Editing a minibinder against a DUF4352 domain-containing protein

The target was the DUF4352 domain-containing protein from Gulosibacter sp. 10.

Target sequence: MAETERPRYTYDYAETAEEETAVESELDTYAVGETVELTDTIITIDSIEPVESFPMECMDTYYPPQGRSLFAVHATVTNTGNEVIYPDGQLLGSTWVTWRADDDTEMNYAFPGCTLAGEPQNGLMNGETASFPMLIESAGDAQPGWVEFDDASSAYPIVIILQEGLEVVFE

Starting binder sequence: SISVKELINRLKRVLPGYEVIIIVRGREYTLDEIREIFRRNGVHSLPPPSRKRRGLRILAERLDRVLQ

Co-folded model of the target and the binder:
């Protein structure tokens, strides 16, 4: 009666490792427009666009500090977890979020002190979906590279590539 | 970099209830066996992977080198 054997999860490092590397590189990342399932959320990065400024609800316009480039990210998030989620490009439920420029420097997530135009005013409850505008900034002319999700469902950050053709390598 | 200990612990957490087997050169190895082989051979840190399959590949690639 006792079923003592655990199911086996097998990874075979055969002479096809080069072929698997190419496939694994593709499977290791997601793209803008693709839906990503995380522990407490489902997220899609819908678009990312360079902007000179961004409108806000309680003030006229946000401008980045001199010497930074500003980008508007639109994301669609569904709350699949038990806690209320508020718009936050640094923490989605239990998932830590880090934005990286294509030169591998961390991008700043801008908190302008005021609700962005189009940002939901209320938190998301279980089963609700909303689109969030988010602002990220790079130093100088560096362009958005990728976003990292440090999620409990994965031993490693889940990555969305923000620039076509960019390959991410973690040391 | 990520420590060998931490990488193996993360892989165990994301594959709960499984006996994880890595096959190199036709031989089967458990994660615990790989950890001990790496300890004996001075391998303590590895490149950090972005997902579980890449983590498995990193272990397999380093094991392949150690076994040479």
């Amino acid at each position: 009666m006792a079923e003592t054997e655990r199911p086996r999860y097998t990874y075979d490092y055969a002479e096809t490792a080069e072929e698997e590397t190419a496939v694994e590189s593709e499977l290791d990342t997601y793209a803008v427009g693709e839906t990503v399932e995380l522990t407490d959320t489902i997220i899609t990065i819908d678009s990312i666009e360079p902007v000179e400024s961004f409108p806000m609800e309680c003030m006229d316009t946000y401008y980045p500090p001199q010497g930074r480039s500003l980008f508007a990210v639109h994301a669609t998030v569904t709350n699949t977890g038990n806690e209320v989620i508020y718009p936050d490009g640094q923490l989605l439920g239990s998932t830590w979020v880090t934005w990286r420029a294509d030169d591998d420097t961390e991008m700043n997530y801008a908190f302008p002190g005021c609700t962005l135009a189009g940002e939901p005013q209320n938190g998301l409850m279980n089963g609700e979906t909303a689109s969030f505008p988010m602002l990220i900034e790079s130093a100088g002319d560096a362009q958005p590279g990728w976003v990292e999700f440090d999620d409990a469902s994965s031993a490693y950050p889940i990555v969305i590539i923000l620039q076509e053709g960019l390959e991410v390598v973690f040391e | 970099s990520i420590s060998v200990k931490e990488l193996i612990n993360r892989l165990k957490r994301v594959l709960p209830g499984y006996e994880v087997i890595i096959i190199v050169r036709g031989r089967e190895y458990t994660l615990d066996e790989i950890r001990e082989i790496f300890r004996r051979n001075g391998v303590h840190s590895l490149p950090p992977p972005s997902r579980k399959r890449r983590g498995l590949r990193i272990l397999a690639e380093r094991l392949d080198r150690v076994l040479q």

All structures and binding changes described here are a computational model's predictions, not laboratory observations.

Round 1. P16K and R51Y changed two binder loop residues: P16 had no lasting target contact, and R51 only grazed the target's P157. The model suggested that the pair raised affinity, and both edits entered the working design. The binder shifted position, K16 formed salt bridges with the target's D40 and E83 and touched S94, and Y51 packed against Y156, P157 and F170 while hydrogen-bonding to the E171 backbone. Binder R54 also paired with E171. Charge pairing and aromatic packing could both have helped.

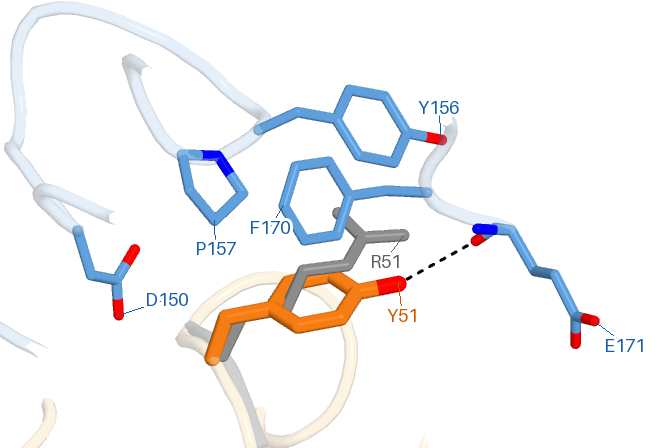
R51Y near target Y156, P157 and F170, with the old binder overlaid on the new pose, the old side chain gray, the new one orange and target residues blue. These views use one predicted model apiece and draw its polar contacts as dashes; a bond that most other predictions lack is treated as absent in the text.

Round 2. Y51S replaced that tyrosine, and L56M changed a helix 3 leucine resting on the target's Y9 and Y11. Introducing them lowered predicted affinity, so neither was kept. M56 retained both partners, but S51 scarcely reached the target, and binder K16 lost D40 and S94. Serine was probably too small to cover the patch around P157.

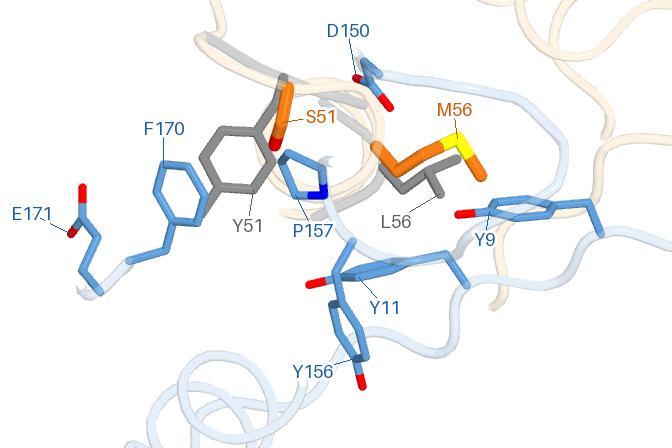
Y51S and L56M with target Y9, Y11, Y156 and P157.

Round 3. I22L and I23L lay in binder strand 1. I22 brushed the target's Y11, while I23 made backbone hydrogen bonds with Y11 and Y13 and packed against T10 and D12. What the pair did in the model was reduce binding, and it was dropped. L23 preserved the backbone bonds but lost T10, L22 remained peripheral, and K16 again lost D40 and S94. These small changes offered no firm explanation.

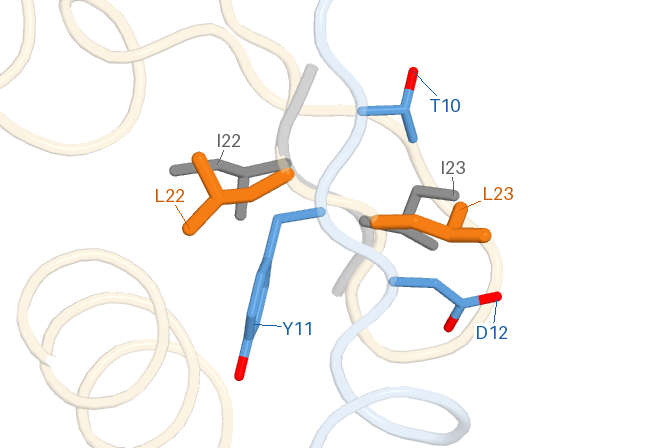
I22L and I23L beside target T10, Y11 and D12.

Round 4. I23L returned alongside R40K, at a helix 2 position with no stable target contact, and K52H in helix 3. K52 had a salt bridge with the target's D150 and hydrogen bonds to the D151 and S154 backbone. With the working design as the baseline, the trio raised predicted affinity and was carried forward. H52 gave up the salt bridge but packed against and hydrogen-bonded to both Y9 and D150. L23 again lost T10, and K40 stayed clear. A polar ring linking two parts of the target may have helped, though its effect was not isolated.

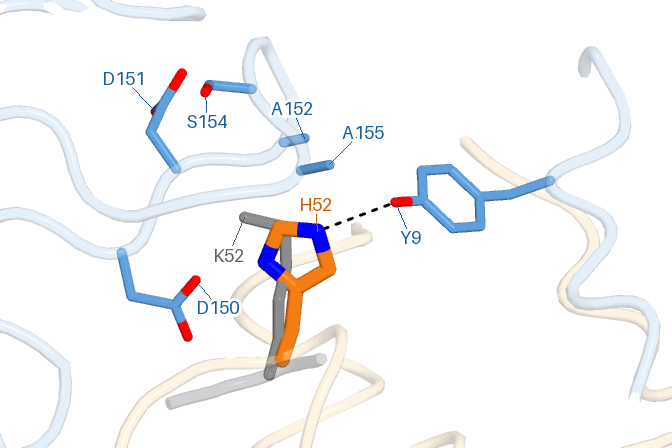
K52H among target Y9, D150, D151 and S154.

Round 5. R10L changed a helix 1 arginine touching the target's T95, and E28P removed a strand 2 glutamate that formed a salt bridge with the target's R8. The model suggested weaker binding, and both were discarded. L10 packed against W96 instead, while P28 had no consistent contact. Losing the charge pair was a likely cost, and proline also tends to disrupt strands.

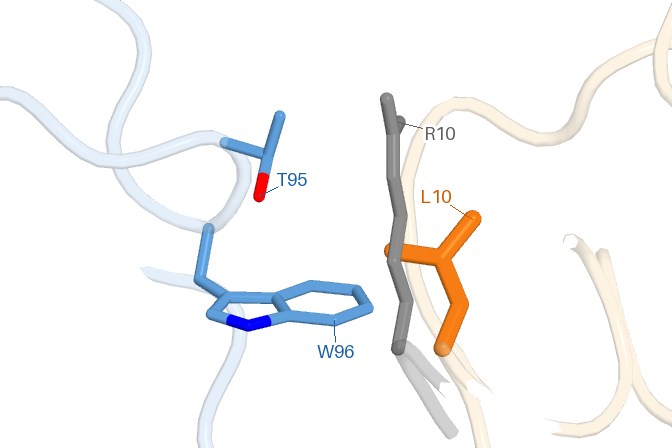
R10L beside target T95 and W96.

Round 6. E19Y, E28L and Y51I came together. In strand 1, E19 had backbone bonds to the target's P7 and Y9 and lay against R8; E28 paired with R8, and Y51 covered D150, Y156 and P157. Introducing the three lowered predicted affinity sharply, and none was kept. The model could not place the binder reliably. Removing two acids near R8 along with an aromatic contact may have been too much at once.

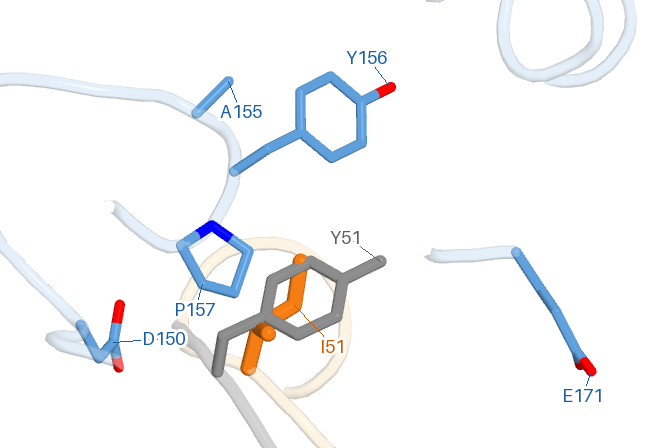
Y51I overlaid on the earlier pose, near target D150, Y156 and P157.

Round 7. K16L replaced the lysine paired with the target's D40 and E83, and D64E lengthened a helix 3 residue touching the target's Y13. Their predicted effect was to reduce binding, so the working design stood. E64 still met Y13, but L16 had no lasting partner. The likelier cause was that leucine could not form the salt bridges.

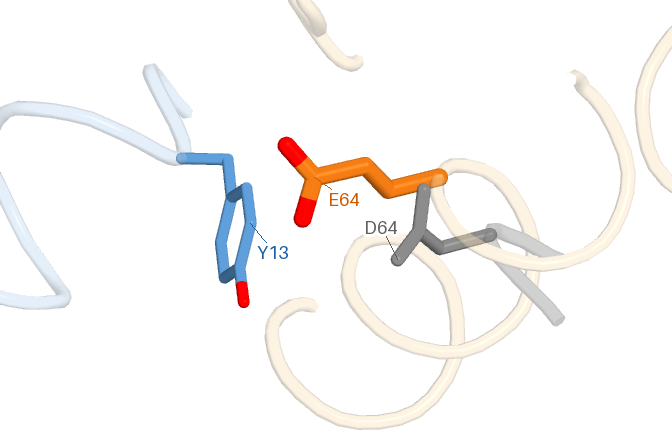
D64E beside target Y13.

Round 8. Y18K changed a loop tyrosine that packed against the target's P7 and Y9 and bonded through its backbone to R6. L56Y enlarged the leucine on Y9 and Y11. Against the working design, predicted affinity fell steeply, and both were rejected. No dependable bound structure emerged. Lysine may have been a poor substitute for a ring near the positive R6, or tyrosine too bulky at position 56.

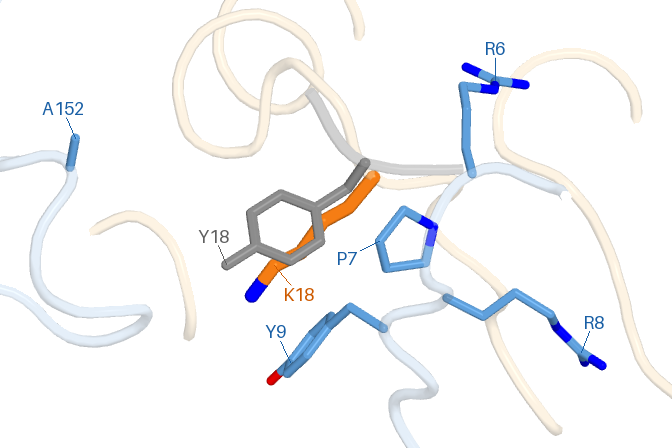
Y18K with target R6, P7 and Y9.

Round 9. L15Y altered a helix 1 leucine contacting the target's Y9 and A152, while E28Y replaced the partner of R8. The model suggested much lower affinity, and neither edit survived. The binder's placement was uncertain, so new contacts could not be read. Position 15 may have needed leucine's particular shape, and tyrosine at 28 could not supply a negative charge.

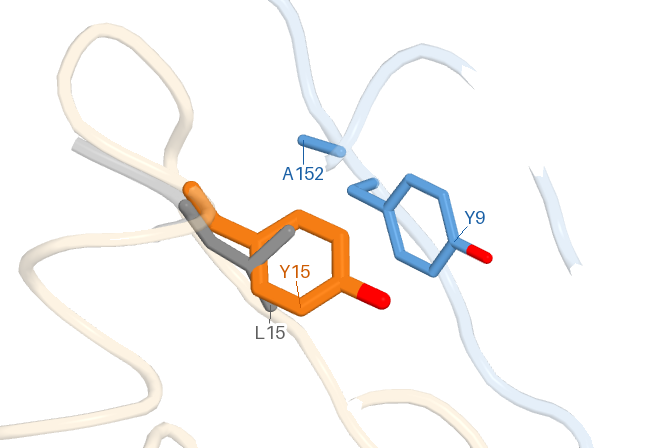
L15Y near target Y9 and A152.

Round 10. Y18M and E19K changed the neighbors that met the target from R6 to Y9. Introducing them lowered predicted affinity, and they were set aside. M18 kept Y9 but lost R6 and P7. K19 retained its backbone bonds but brought a positive charge close to R8. Both reduced packing and repulsion were plausible costs.

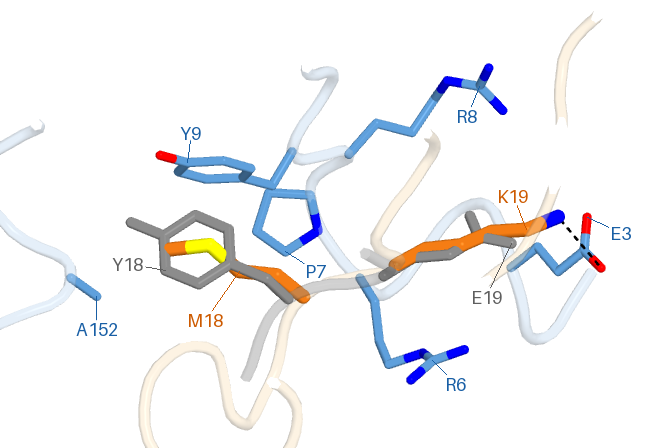
Y18M and E19K along target R6, P7, R8 and Y9.

Round 11. I21T changed a strand 1 residue with backbone bonds to the target's Y9 and Y11, and D64I replaced the aspartate on Y13. What they did, by prediction, was weaken binding, so they were dropped. T21 kept its backbone bonds and added a hydrogen bond to T10, while I64 still touched Y13. The contacts did not explain the decline.

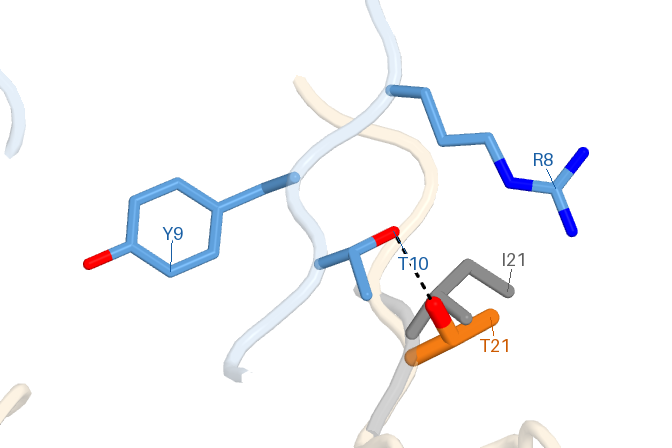
I21T beside target R8, Y9 and T10.

Round 12. E19A shortened the side chain lying against the target's R8, and A60T enlarged a helix 3 alanine on Y11 and Y13. Relative to the working design, predicted affinity fell, and neither was adopted. A19 kept its backbone bonds but lost R8. T60 retained both tyrosines, although binder R57 lost Y11 and H52 lost its hydrogen bond to Y9. The lost R8 contact or a nudged helix could have been responsible.

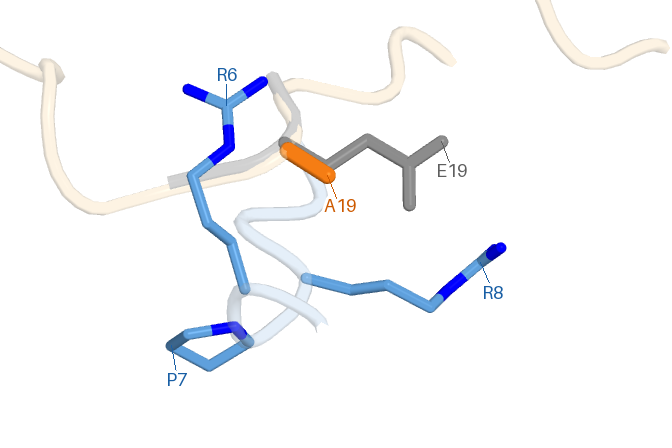
E19A with target R6, P7 and R8.

Round 13. A60E changed the same alanine, and E61M replaced its helix neighbor, which touched the target's Y13. The model suggested lower affinity, leaving the working design unchanged. E60 still met Y11 and Y13, but M61 and D64 lost Y13, and L23 lost its backbone bond to it. A larger, charged residue at 60 may have pushed this end of the interface apart.

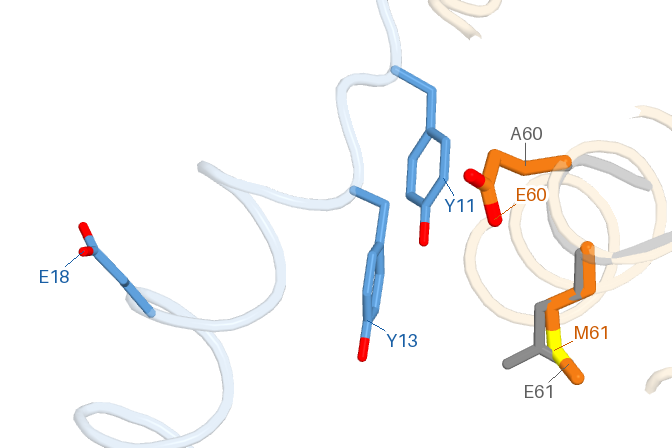
A60E and E61M near target Y11 and Y13.

Round 14. I22L revisited the strand residue brushing the target's Y11, and R54E reversed the charge of a helix 3 residue that by then had no regular target contact. Introducing them raised predicted affinity, and both joined the working design. L22 still only grazed Y11, and E54 stayed clear. Elsewhere, binder R13 regained the target's L91 and K16 regained S94, while R10 lost T95. Any benefit was probably indirect.

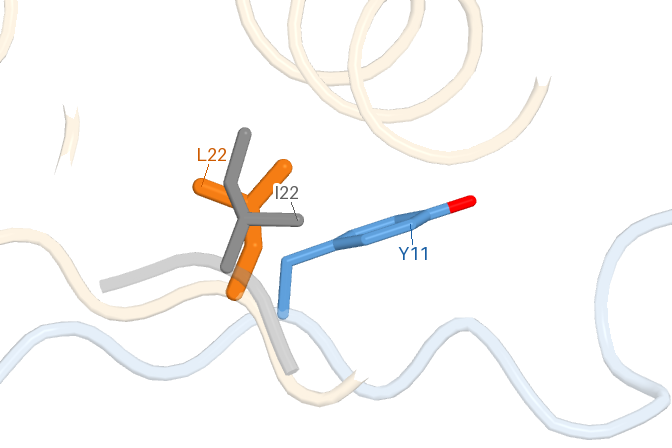
I22L beside target Y11.

Round 15. R13Q and V14L lay in helix 1, and E61Q in helix 3. R13 packed against the target's L91 and W96 and hydrogen-bonded to the G93 backbone; V14 touched W96, D150 and D151, and E61 touched Y13. The predicted effect was reduced binding, so all were discarded. Q13 lost its contacts, L14 lost D151, and K16 lost D40 and S94, while Q61 kept Y13. Glutamine probably lacked arginine's reach at position 13.

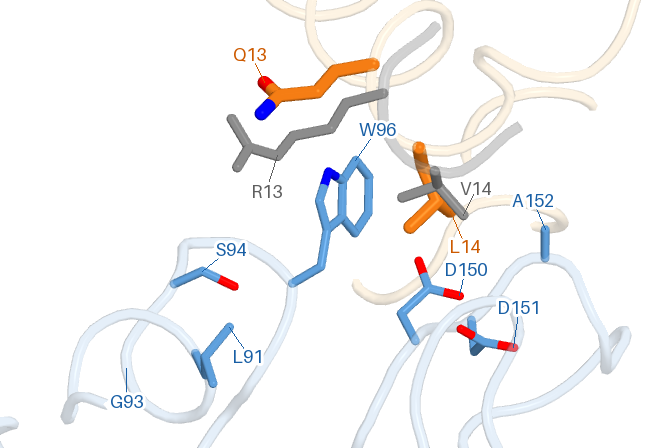
R13Q and V14L near target L91, G93, W96 and D151.

Round 16. L15V shortened the leucine on the target's Y9 and A152, K16R changed the partner of D40 and E83, and L22R put a charge at the position grazing Y11. With the working design as the baseline, predicted affinity dropped sharply, and none was retained. The model found no convincing bound arrangement. Valine, like tyrosine earlier, may have fitted position 15 poorly, but either arginine could also have contributed.

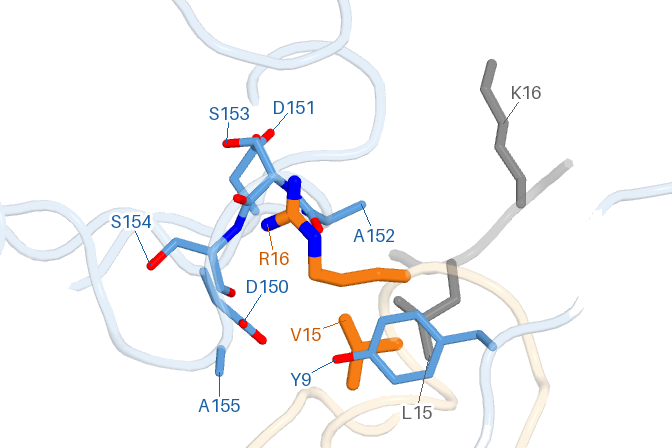
L15V and K16R overlaid on the earlier pose, near target Y9, D151 and A152.

Round 17. Y18F removed the hydroxyl from the ring on the target's P7 and Y9. L23D changed the strand residue bonded to Y11 and Y13 and packed against D12, and D64N neutralized a Y13 contact. The model suggested far weaker binding, and the set was rejected. No trustworthy complex resulted. L23D was a natural suspect, since aspartate suits strands poorly and could repel the target's D12.

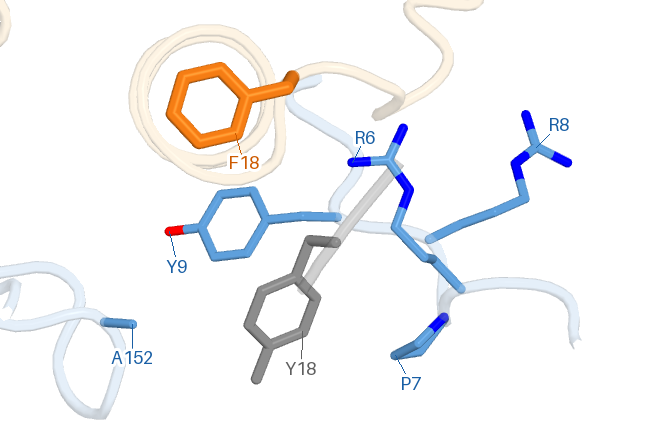
Y18F overlaid on the earlier pose, beside target R6, P7 and Y9.

Round 18. E19L replaced the glutamate against the target's R8, and V24F enlarged a strand 1 valine touching Y13. Introducing them lowered predicted affinity, so neither was kept. L19 held its backbone bonds but touched R6 instead of R8, and F24 stayed on Y13. Binder R13, K16 and R57 each lost a contact. As with the other replacements at 19, removing an acid beside R8 may have mattered.

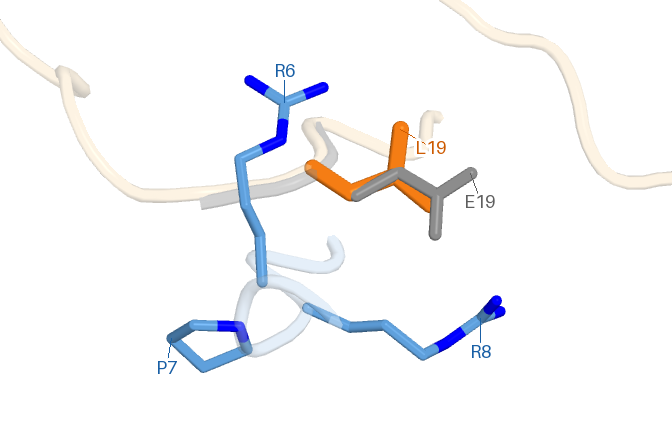
E19L along target R6, P7 and R8.

Round 19. E28N neutralized the partner of the target's R8, and R53L changed a helix 3 arginine packed against Y11 and A155. What the pair did in the model was greatly reduce binding, and it was dropped. L53 kept both contacts and added Y156, but N28 hardly reached R8, and binder R13 lost L91 and W96. The missing salt bridge probably contributed.

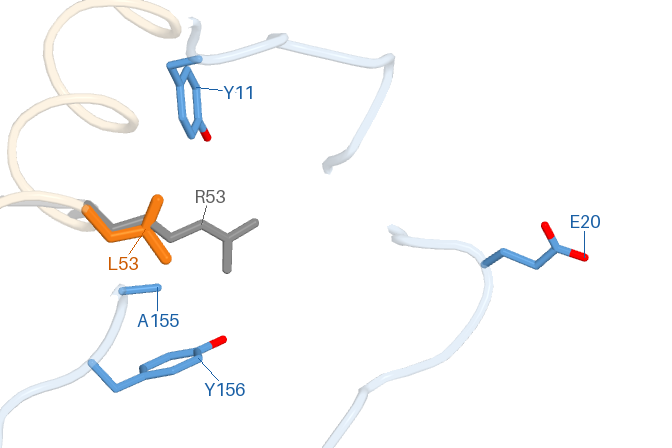
R53L among target Y11, A155 and Y156.

The best design overall was the one from round 14, carrying P16K, I22L, I23L, R40K, R51Y, K52H and R54E. Its predicted binding was far better than the starting binder's, and its interface was modelled with confidence.

Final binder sequence: SISVKELINRLKRVLKGYEVILLVRGREYTLDEIREIFRKNGVHSLPPPSYHREGLRILAERLDRVLQ

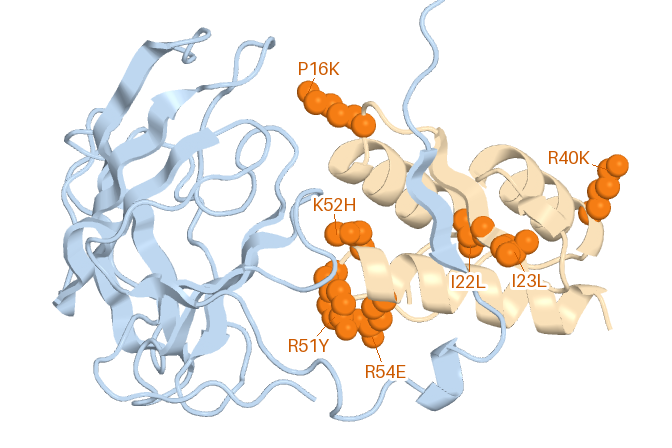
The final complex, with the target pale blue, the binder pale orange and side chains that differ from the start as orange spheres.

Because edits always came in groups, the preferences at single positions remained inferences. The predictions favored a binder strand whose positions 19, 21 and 23 paired backbone to backbone with the target from P7 to Y13. Around it, they favored leucines at 15 and 56, tyrosine at 18 and a small alanine at 60 against the target's Y9, Y11 and Y13.

Beyond that core, the predictions favored glutamates at binder positions 19 and 28 beside the target's R8, lysine at 16 for D40 and E83, and a long arginine at 13 reaching L91 and W96. They also favored an aromatic ring at 51 against Y156 and P157, and histidine at 52 linking Y9 and D150. They disfavored removing the acids near R8, placing like charges beside R8 or D12, resizing position 15, enlarging 56 or 60, and giving up the tyrosines at 18 and 51.